# Designing a minibinder against a Sulfolobaceae metallopeptidase

The target was a metallopeptidase from the archaeal family Sulfolobaceae, possibly a single domain of it. Its site consisted mostly of loops, offering hydrophobic side chains, exposed backbone and some positive charge.

Target sequence: MPSQGIIIDIVLNDIRRVVKDKLGKEVEGVKVMVVNYLPPTILAYVKANDNTIYVNYQQYMRAKNMGYEYEYLFVVILHEYLHLVGIADEREVRRIDLEIVQDKFKENSIAYRIALDLTDPRDIYLKESQKFGRPNTFM

Starting binder, a 93-residue helical minibinder: MSKLVELFIDFLVDVAIDKLKALGLGKDEKKYKKELEKIKKKKTALEAVIAFLKTTKKIIKDLEKKKGKGDYLIGLERLYNIAYDQAQVYASQ

Folding the sequences together gives this model.
Amino acid sequence: MPSQGIIIDIVLNDIRRVVKDKLGKEVEGVKVMVVNYLPPTILAYVKANDNTIYVNYQQYMRAKNMGYEYEYLFVVILHEYLHLVGIADEREVRRIDLEIVQDKFKENSIAYRIALDLTDPRDIYLKESQKFGRPNTFM
Amino acid sequence: MSKLVELFIDFLVDVAIDKLKALGLGKDEKKYKKELEKIKKKKTALEAVIAFLKTTKKIIKDLEKKKGKGDYLIGLERLYNIAYDQAQVYASQ
């Protein structure tokens, strides 16, 4: 699997700047790895003592194929980056993610829609299936 | 056990430990981490996932007794459900 590309570097730099500007917090040495072992309901994760953000390959490719690569990566990587700067509460991370995305992309953006759709990680898969034909409905 | 399955098991264990670290549990964090790390030593996928289910459920119940029920457990509960679904897959193989 590819480890990290130019668009991911751009997204990381944008996130680092925005989070520093808004919260006064920053983490150095953050890496992104795109991995293929995650179930479809898990978009990304981080782990203790590790500044790597692990991103689900299959879900990332779906967003890229739908034309939302930058927006998807920004929302998902921002979520995990907020954990890395020390925000553990999932509800607080989601609120801040949505607030940053609203400020940067505005409420009528695809990024804002993606951030709203990620309001409960346990229900991400169910919400996607309930949006009719997404994900992976084949005839 | 295949490499992809090993990485998935590592994902479950490592994220569970991360969620516990965030809760400020003092000595209990080290105890729970030690219990979870033993899961990586299981020899089959089914054994590992069953051990993860049992260990995670025990930790959730222990925390509920000490700190009450609440949203702080959502991450662990989600991991339990992910592992439960995958246990059914491994059991059918």

Initially, binder helix 1 lay along the target from Tyr37 to Asn49, while helix 4 met target Thr41, Ile42 and Arg91. Each trial altered the best design so far, called the parent. All structures and binding effects here were inferred by computation, not observed.

## Trial 1

With p.Lys19Glu and p.Lys21Asn, predicted binding suffered. In the parent's helix 1, Lys19 had grazed target Glu90 and Lys21 had hydrogen-bonded to target Asn49. The variant could not be placed reliably, so repulsion from Glu90 and loss of that bond remained only possible causes.

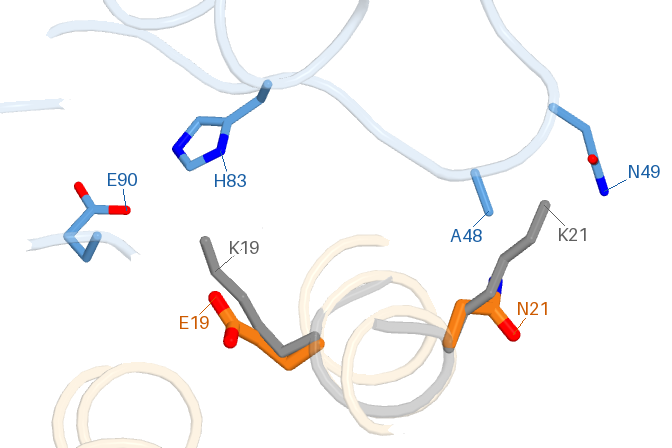
Changes p.Lys19Glu and p.Lys21Asn on the parent's pose near target Asn49 and Glu90, with old side chains gray, new ones orange and target residues blue. Only one of the repeated predictions is pictured each time, with dashes for its possible hydrogen bonds; only those that persist from model to model count as bonds in the text.

## Trial 2

For p.Arg78Trp, the computed binding verdict was steady, and the parent was retained. Arg78, in binder helix 4, had hydrogen-bonded to the backbone of target Thr41. In a shifted pose, tryptophan lay against target Glu90, Asp120 and Phe138, while binder Phe11 left target Tyr37. Gains and losses may have cancelled.

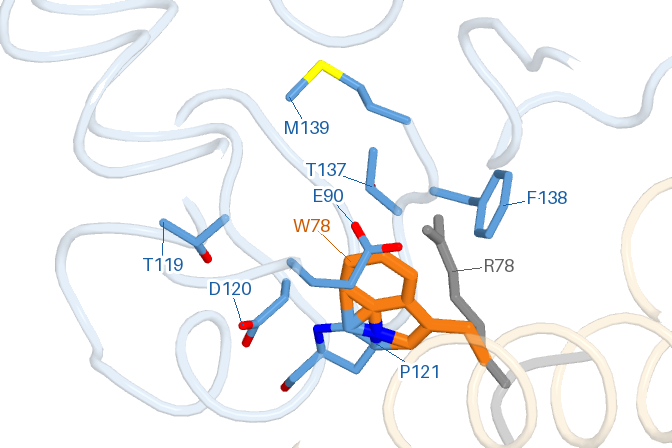
Change p.Arg78Trp with target Glu90, Asp120 and Phe138.

## Trial 3

Together, p.Ile50Lys, p.Arg78Lys and p.Asp85Gln were predicted to enhance affinity, and all were carried forward. The pose shifted, and binder Lys78 hydrogen-bonded to target Thr137 and touched Met139, despite the like charge of target Arg94 nearby. Binder Phe11, Val15 and Lys19 also reached Met139, while positions 50 and 85 made no lasting contact. Gathering around Met139 may have helped, but no change was isolated.

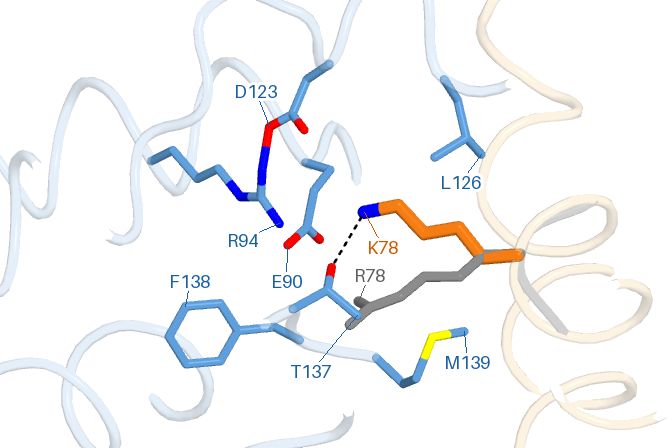
Change p.Arg78Lys near target Arg94, Thr137 and Met139, with the old binder laid onto the new pose.

## Trial 4

For p.Val15Leu, p.Ile74Asp and p.Lys78Glu, the modelled result was a loss of binding relative to the parent. Binder Leu15 added contact with target Lys47 and Asp74 stayed unengaged, while Glu78 lacked the bond to target Thr137. The pose moved, breaking the salt bridge from binder Asp71 to target Arg91. These polar losses may have outweighed the added contact.

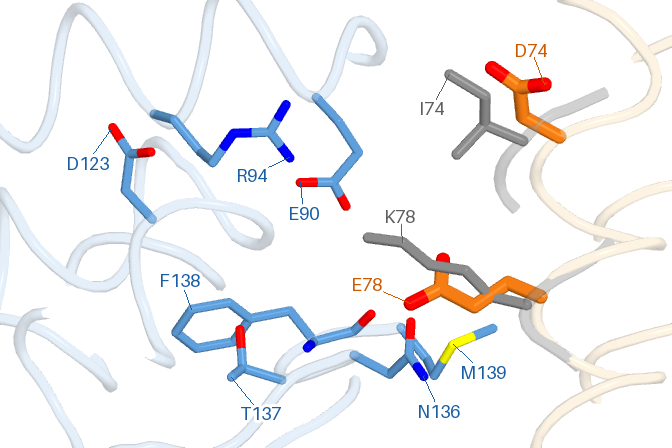
Changes p.Lys78Glu and p.Ile74Asp with target Arg94, Thr137 and Met139.

## Trial 5

With p.Leu4Glu and p.Leu7Glu in helix 1, predicted binding suffered. Binder Glu4 hydrogen-bonded to target Asn36, and Glu7 still lay against target Tyr37. However, the pose shifted and helix 1 lost its hold on target Met139, which plausibly cost more than the new bond supplied.

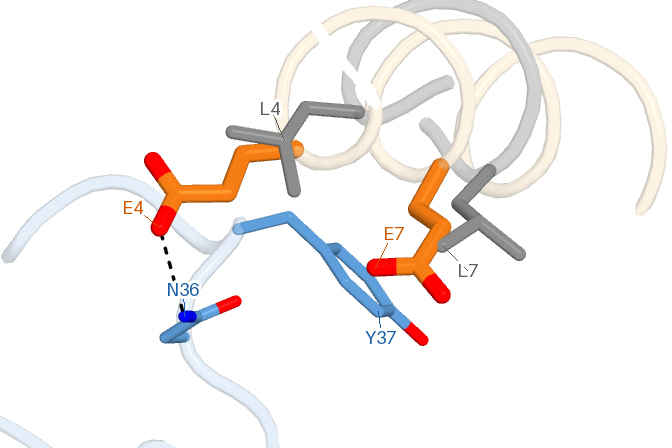
Changes p.Leu4Glu and p.Leu7Glu with target Asn36 and Tyr37.

## Trial 6

For p.Leu4Lys and p.Asp10Glu, the computed verdict was improved binding, and both joined the parent. Binder Leu4 had only brushed target Asn36 and Tyr37, whereas lysine rested against Tyr37. A long, positively charged side chain can suit an aromatic ring, though binder Glu10, without lasting target contact, may also have contributed.

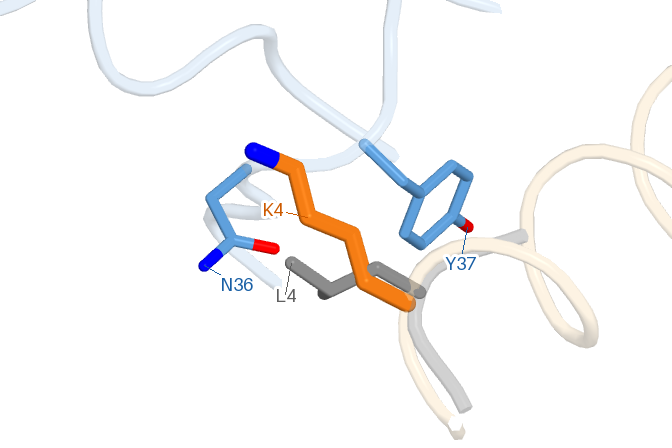
Change p.Leu4Lys with target Asn36 and Tyr37.

## Trial 7

The pair p.Lys4Val and p.Ile82Val was predicted to preserve affinity, and the parent stood. Binder position 4 still met target Tyr37, and position 82 still met target Ile42, suggesting that smaller hydrophobic side chains could serve both contacts.

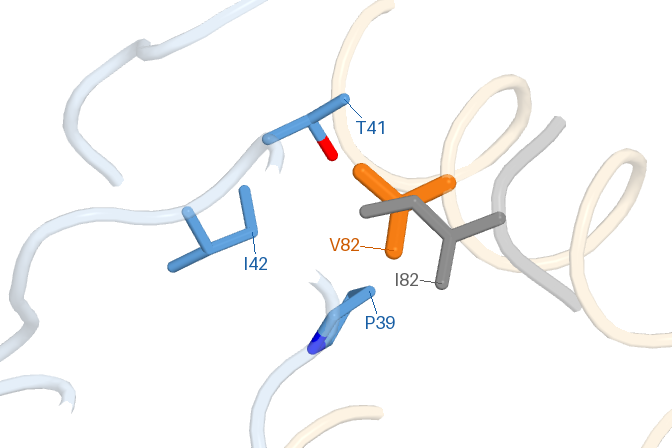
Change p.Ile82Val with target Pro39, Thr41 and Ile42.

## Trial 8

For p.Val5Ala, the modelled result was a gain in binding, and the change was kept. Neither side chain at this helix 1 position engaged the target steadily, and binder Asp18 lost contact with target Lys47. The contacts did not explain the gain; alanine's greater helix propensity was one possibility.

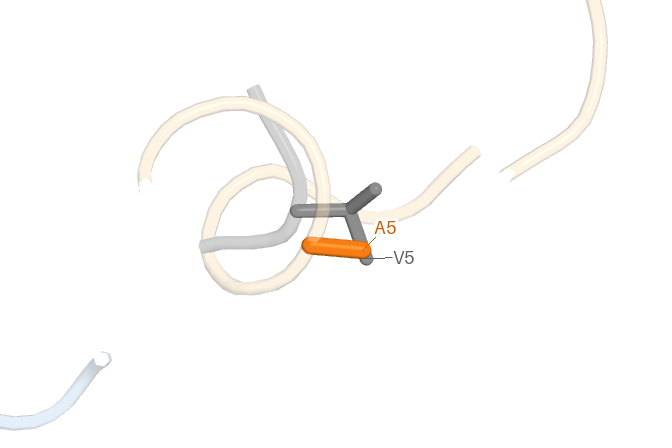
Change p.Val5Ala, with no target residue close enough to draw.

## Trial 9

With p.Lys4Glu, predicted binding suffered. Binder position 4 exchanged its contact with target Tyr37 for a hydrogen bond to target Asn36. Covering the ring appeared more valuable than that bond, for which water would compete.

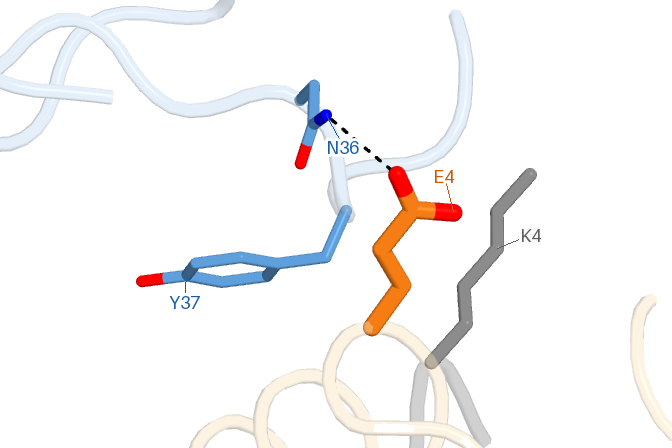
Change p.Lys4Glu with target Asn36 and Tyr37.

## Trial 10

For p.Asp14Phe and p.Val15Trp, the computed binding verdict was far worse, and no dependable pose emerged. Binder Asp14 had formed a salt bridge with target Lys47, and Val15 had fitted against target Tyr45 and Met139. Phenylalanine could not supply the charge, and tryptophan may have been too bulky.

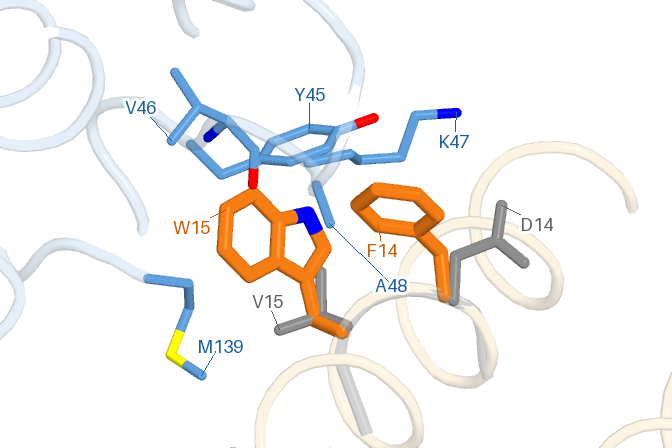
Changes p.Val15Trp and p.Asp14Phe on the parent's pose near target Tyr45, Lys47 and Met139.

## Trial 11

Together, p.Tyr80Arg and p.Gln86Ile were predicted to reduce affinity sharply. Neither helix 4 position had engaged the target steadily, and afterwards binder Ile86 merely skimmed target Pro39. The contacts left the loss unexplained, although the binder's own fold might have been disturbed.

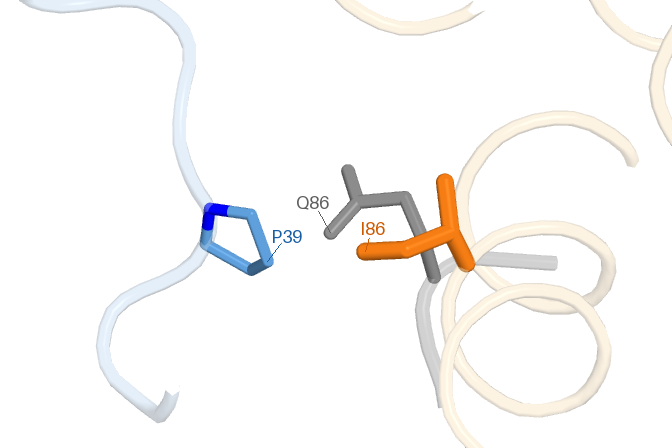
Change p.Gln86Ile with target Pro39.

## Trial 12

For p.Val15Ser and p.Ile74Asp, the modelled result was a large loss of binding. Unlike valine, binder Ser15 missed target Tyr45 and scarcely reached Met139, while binder Asp74 only grazed target Arg134. A small polar residue probably covered the hydrophobic patch poorly, though the aspartate could have shared responsibility.

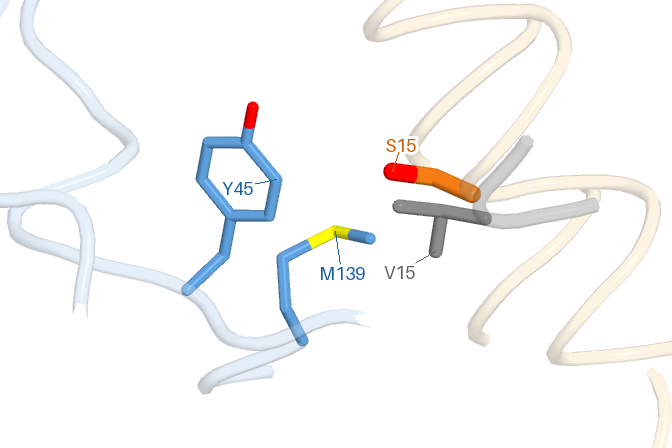
Change p.Val15Ser with target Tyr45 and Met139.

## Trial 13

With p.Phe8Met and p.Ile74Phe, predicted binding suffered. Binder Met8 kept the contact with target Pro39, and Phe74 found target Pro135 in a shifted pose. Aromatic rings stack well on proline, so methionine may have been a poorer partner for Pro39, or the shift itself may have been costly.

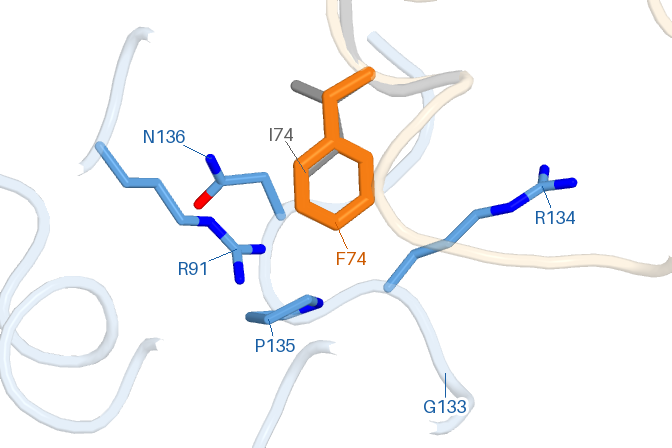
Change p.Ile74Phe near target Arg134 and Pro135, with the old binder laid onto the new pose.

## Trial 14

For p.Val15Thr and p.Asp18Glu, the computed binding verdict was much worse. Binder Thr15 retained target Met139 but lost Tyr45. Binder Glu18 kept the hydrogen bond to the backbone of target Ala48 but no longer nestled against that residue. Threonine is about valine's size, so its polarity was one suspect and glutamate's extra length another.

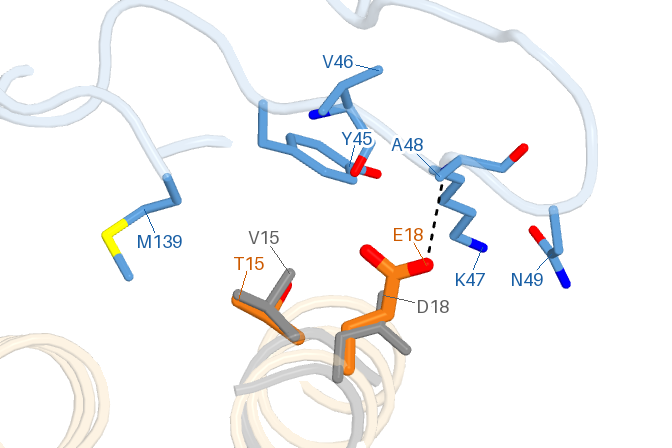
Changes p.Asp18Glu and p.Val15Thr with target Tyr45, Ala48 and Met139.

## Trial 15

Together, p.Phe11Glu, p.Asp71Ser and p.Glu77Asp were predicted to reduce affinity greatly, leaving the pose uncertain. Binder Phe11 had sat among target Leu38, Ile42, Tyr45 and Met139, where burying a charge would be expensive. Binder Ser71 also could not replace the salt bridge to target Arg91. Either seemed a likelier cause than binder position 77, previously unengaged.

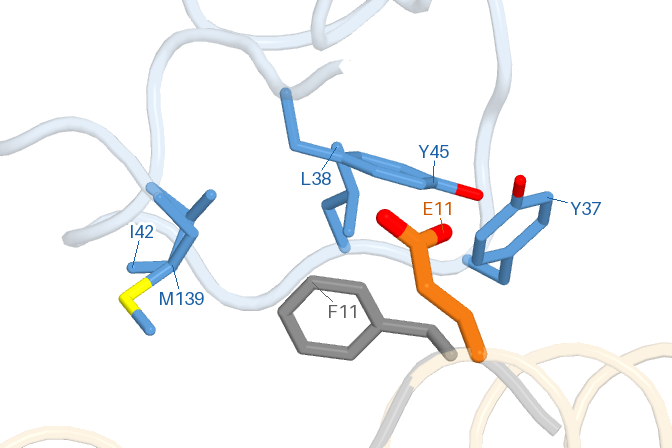
Change p.Phe11Glu on the parent's pose near target Leu38, Ile42, Tyr45 and Met139.

## Trial 16

For p.Asp14Gln, p.Lys78Trp and p.Ile82Phe, the modelled result was a large loss of binding, with no trustworthy placement. The changes removed the charge paired with target Lys47 and the amine bonded to target Thr137. They also put a ring where binder Ile82 had met target Ile42 and Met139, so crowding may have compounded the polar losses.

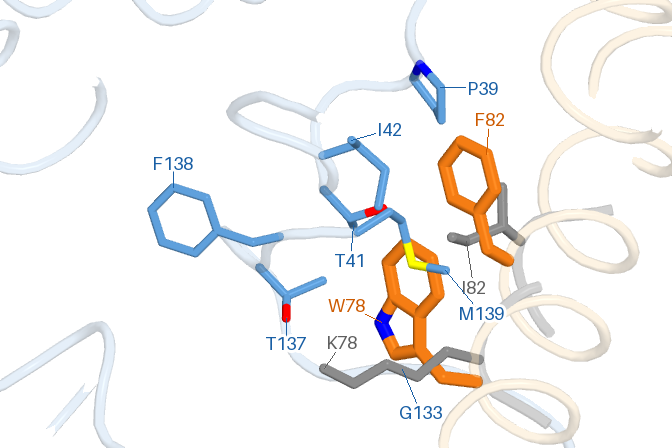
Changes p.Lys78Trp and p.Ile82Phe on the parent's pose near target Ile42, Thr137 and Met139.

## Trial 17

With p.Leu7Glu alone, predicted binding suffered. Binder position 7 still touched target Tyr37, but probably suited the ring less well as an acid. Elsewhere, binder Asp18 replaced Asp14 in resting against target Lys47, and binder Asp71 lost its salt bridge to target Arg91.

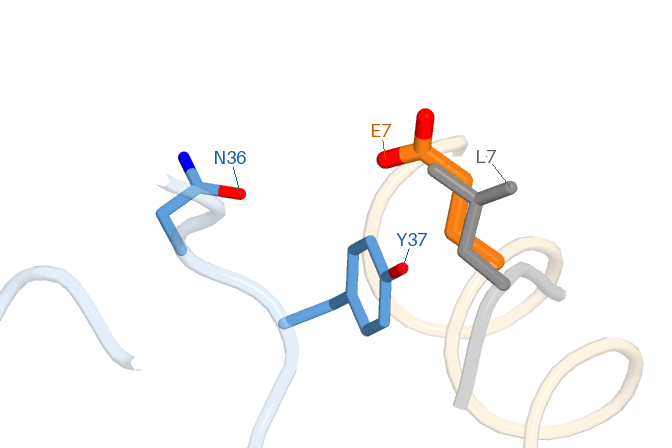
Change p.Leu7Glu with target Asn36 and Tyr37.

## Trial 18

For p.Asp71Phe, p.Glu77Tyr and p.Gln85Tyr, the computed binding verdict was worse. All three helix 4 aromatics found partners: Phe71 met target Arg91 and Ile124, Tyr77 met target Leu126 and Glu128, and Tyr85 hydrogen-bonded to the backbone of target Gln130. The wider contact may not have repaid the lost salt bridge to Arg91.

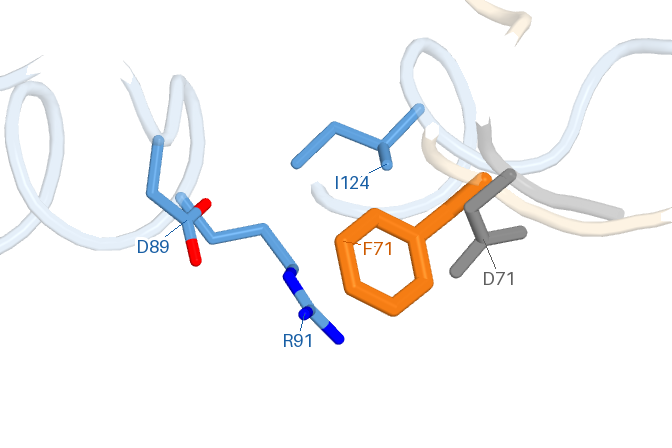
Change p.Asp71Phe with target Asp89, Arg91 and Ile124.

## Trial 19

The pair p.Lys21Val and p.Ile82Val was predicted to enhance affinity, and both were kept. Binder Val82 held target Ile42 and exchanged Met139 for Pro39, while binder position 21 had no lasting contact before or after. The fit may have improved, but p.Ile82Val had belonged to a neutral pair in trial 7, so neither change could take sole credit.

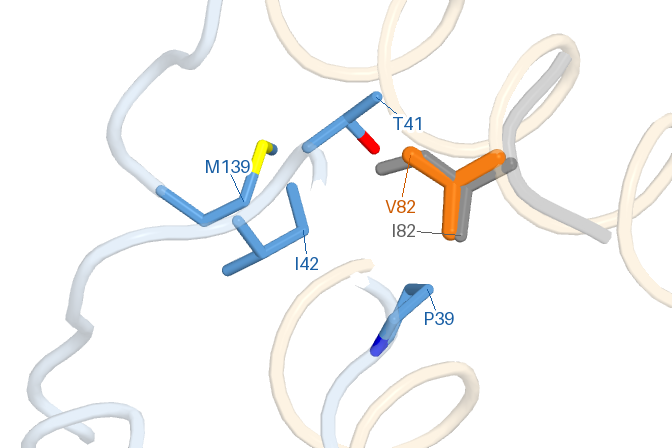
Change p.Ile82Val with target Pro39, Ile42 and Met139.

## The final design

The trial 19 variant was the best overall, with predicted binding far better than the start's. It carried p.Leu4Lys, p.Val5Ala, p.Asp10Glu, p.Lys21Val, p.Ile50Lys, p.Arg78Lys, p.Ile82Val and p.Asp85Gln, and its interface was modelled with confidence.

Final sequence: MSKKAELFIEFLVDVAIDKLVALGLGKDEKKYKKELEKIKKKKTALEAVKAFLKTTKKIIKDLEKKKGKGDYLIGLEKLYNVAYQQAQVYASQ

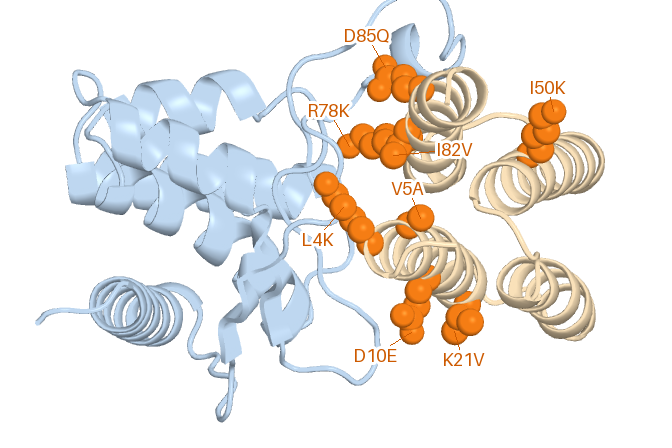
The final complex, with the target pale blue, the binder pale orange and side chains that differ from the start as orange spheres.

## What this target wanted from a binder

On binder helix 1, the predictions favored a hydrophobic center: Phe11 among target Leu38, Ile42, Tyr45 and Met139, and a compact, nonpolar Val15 against the last two. Beside these, they favored binder Phe8 on target Pro39, with Leu7 and Lys4 on target Tyr37. On binder helix 4, they favored Lys78 reaching target Thr137 and Met139, and a modest aliphatic residue at position 82 against target Ile42.

Around that center, the preferred designs kept short acids: binder Asp14 for target Lys47, Asp18 for the backbone of target Ala48, and Asp71 for target Arg91.

The predictions most directly disfavored glutamate at binder positions 4 and 7. Combined changes also argued against charge at 11, polar or larger residues at 15, aromatics at both 78 and 82, and removal of either salt bridge. Extra contacts did not ensure better predicted binding, and changes away from the interface could not be assumed neutral.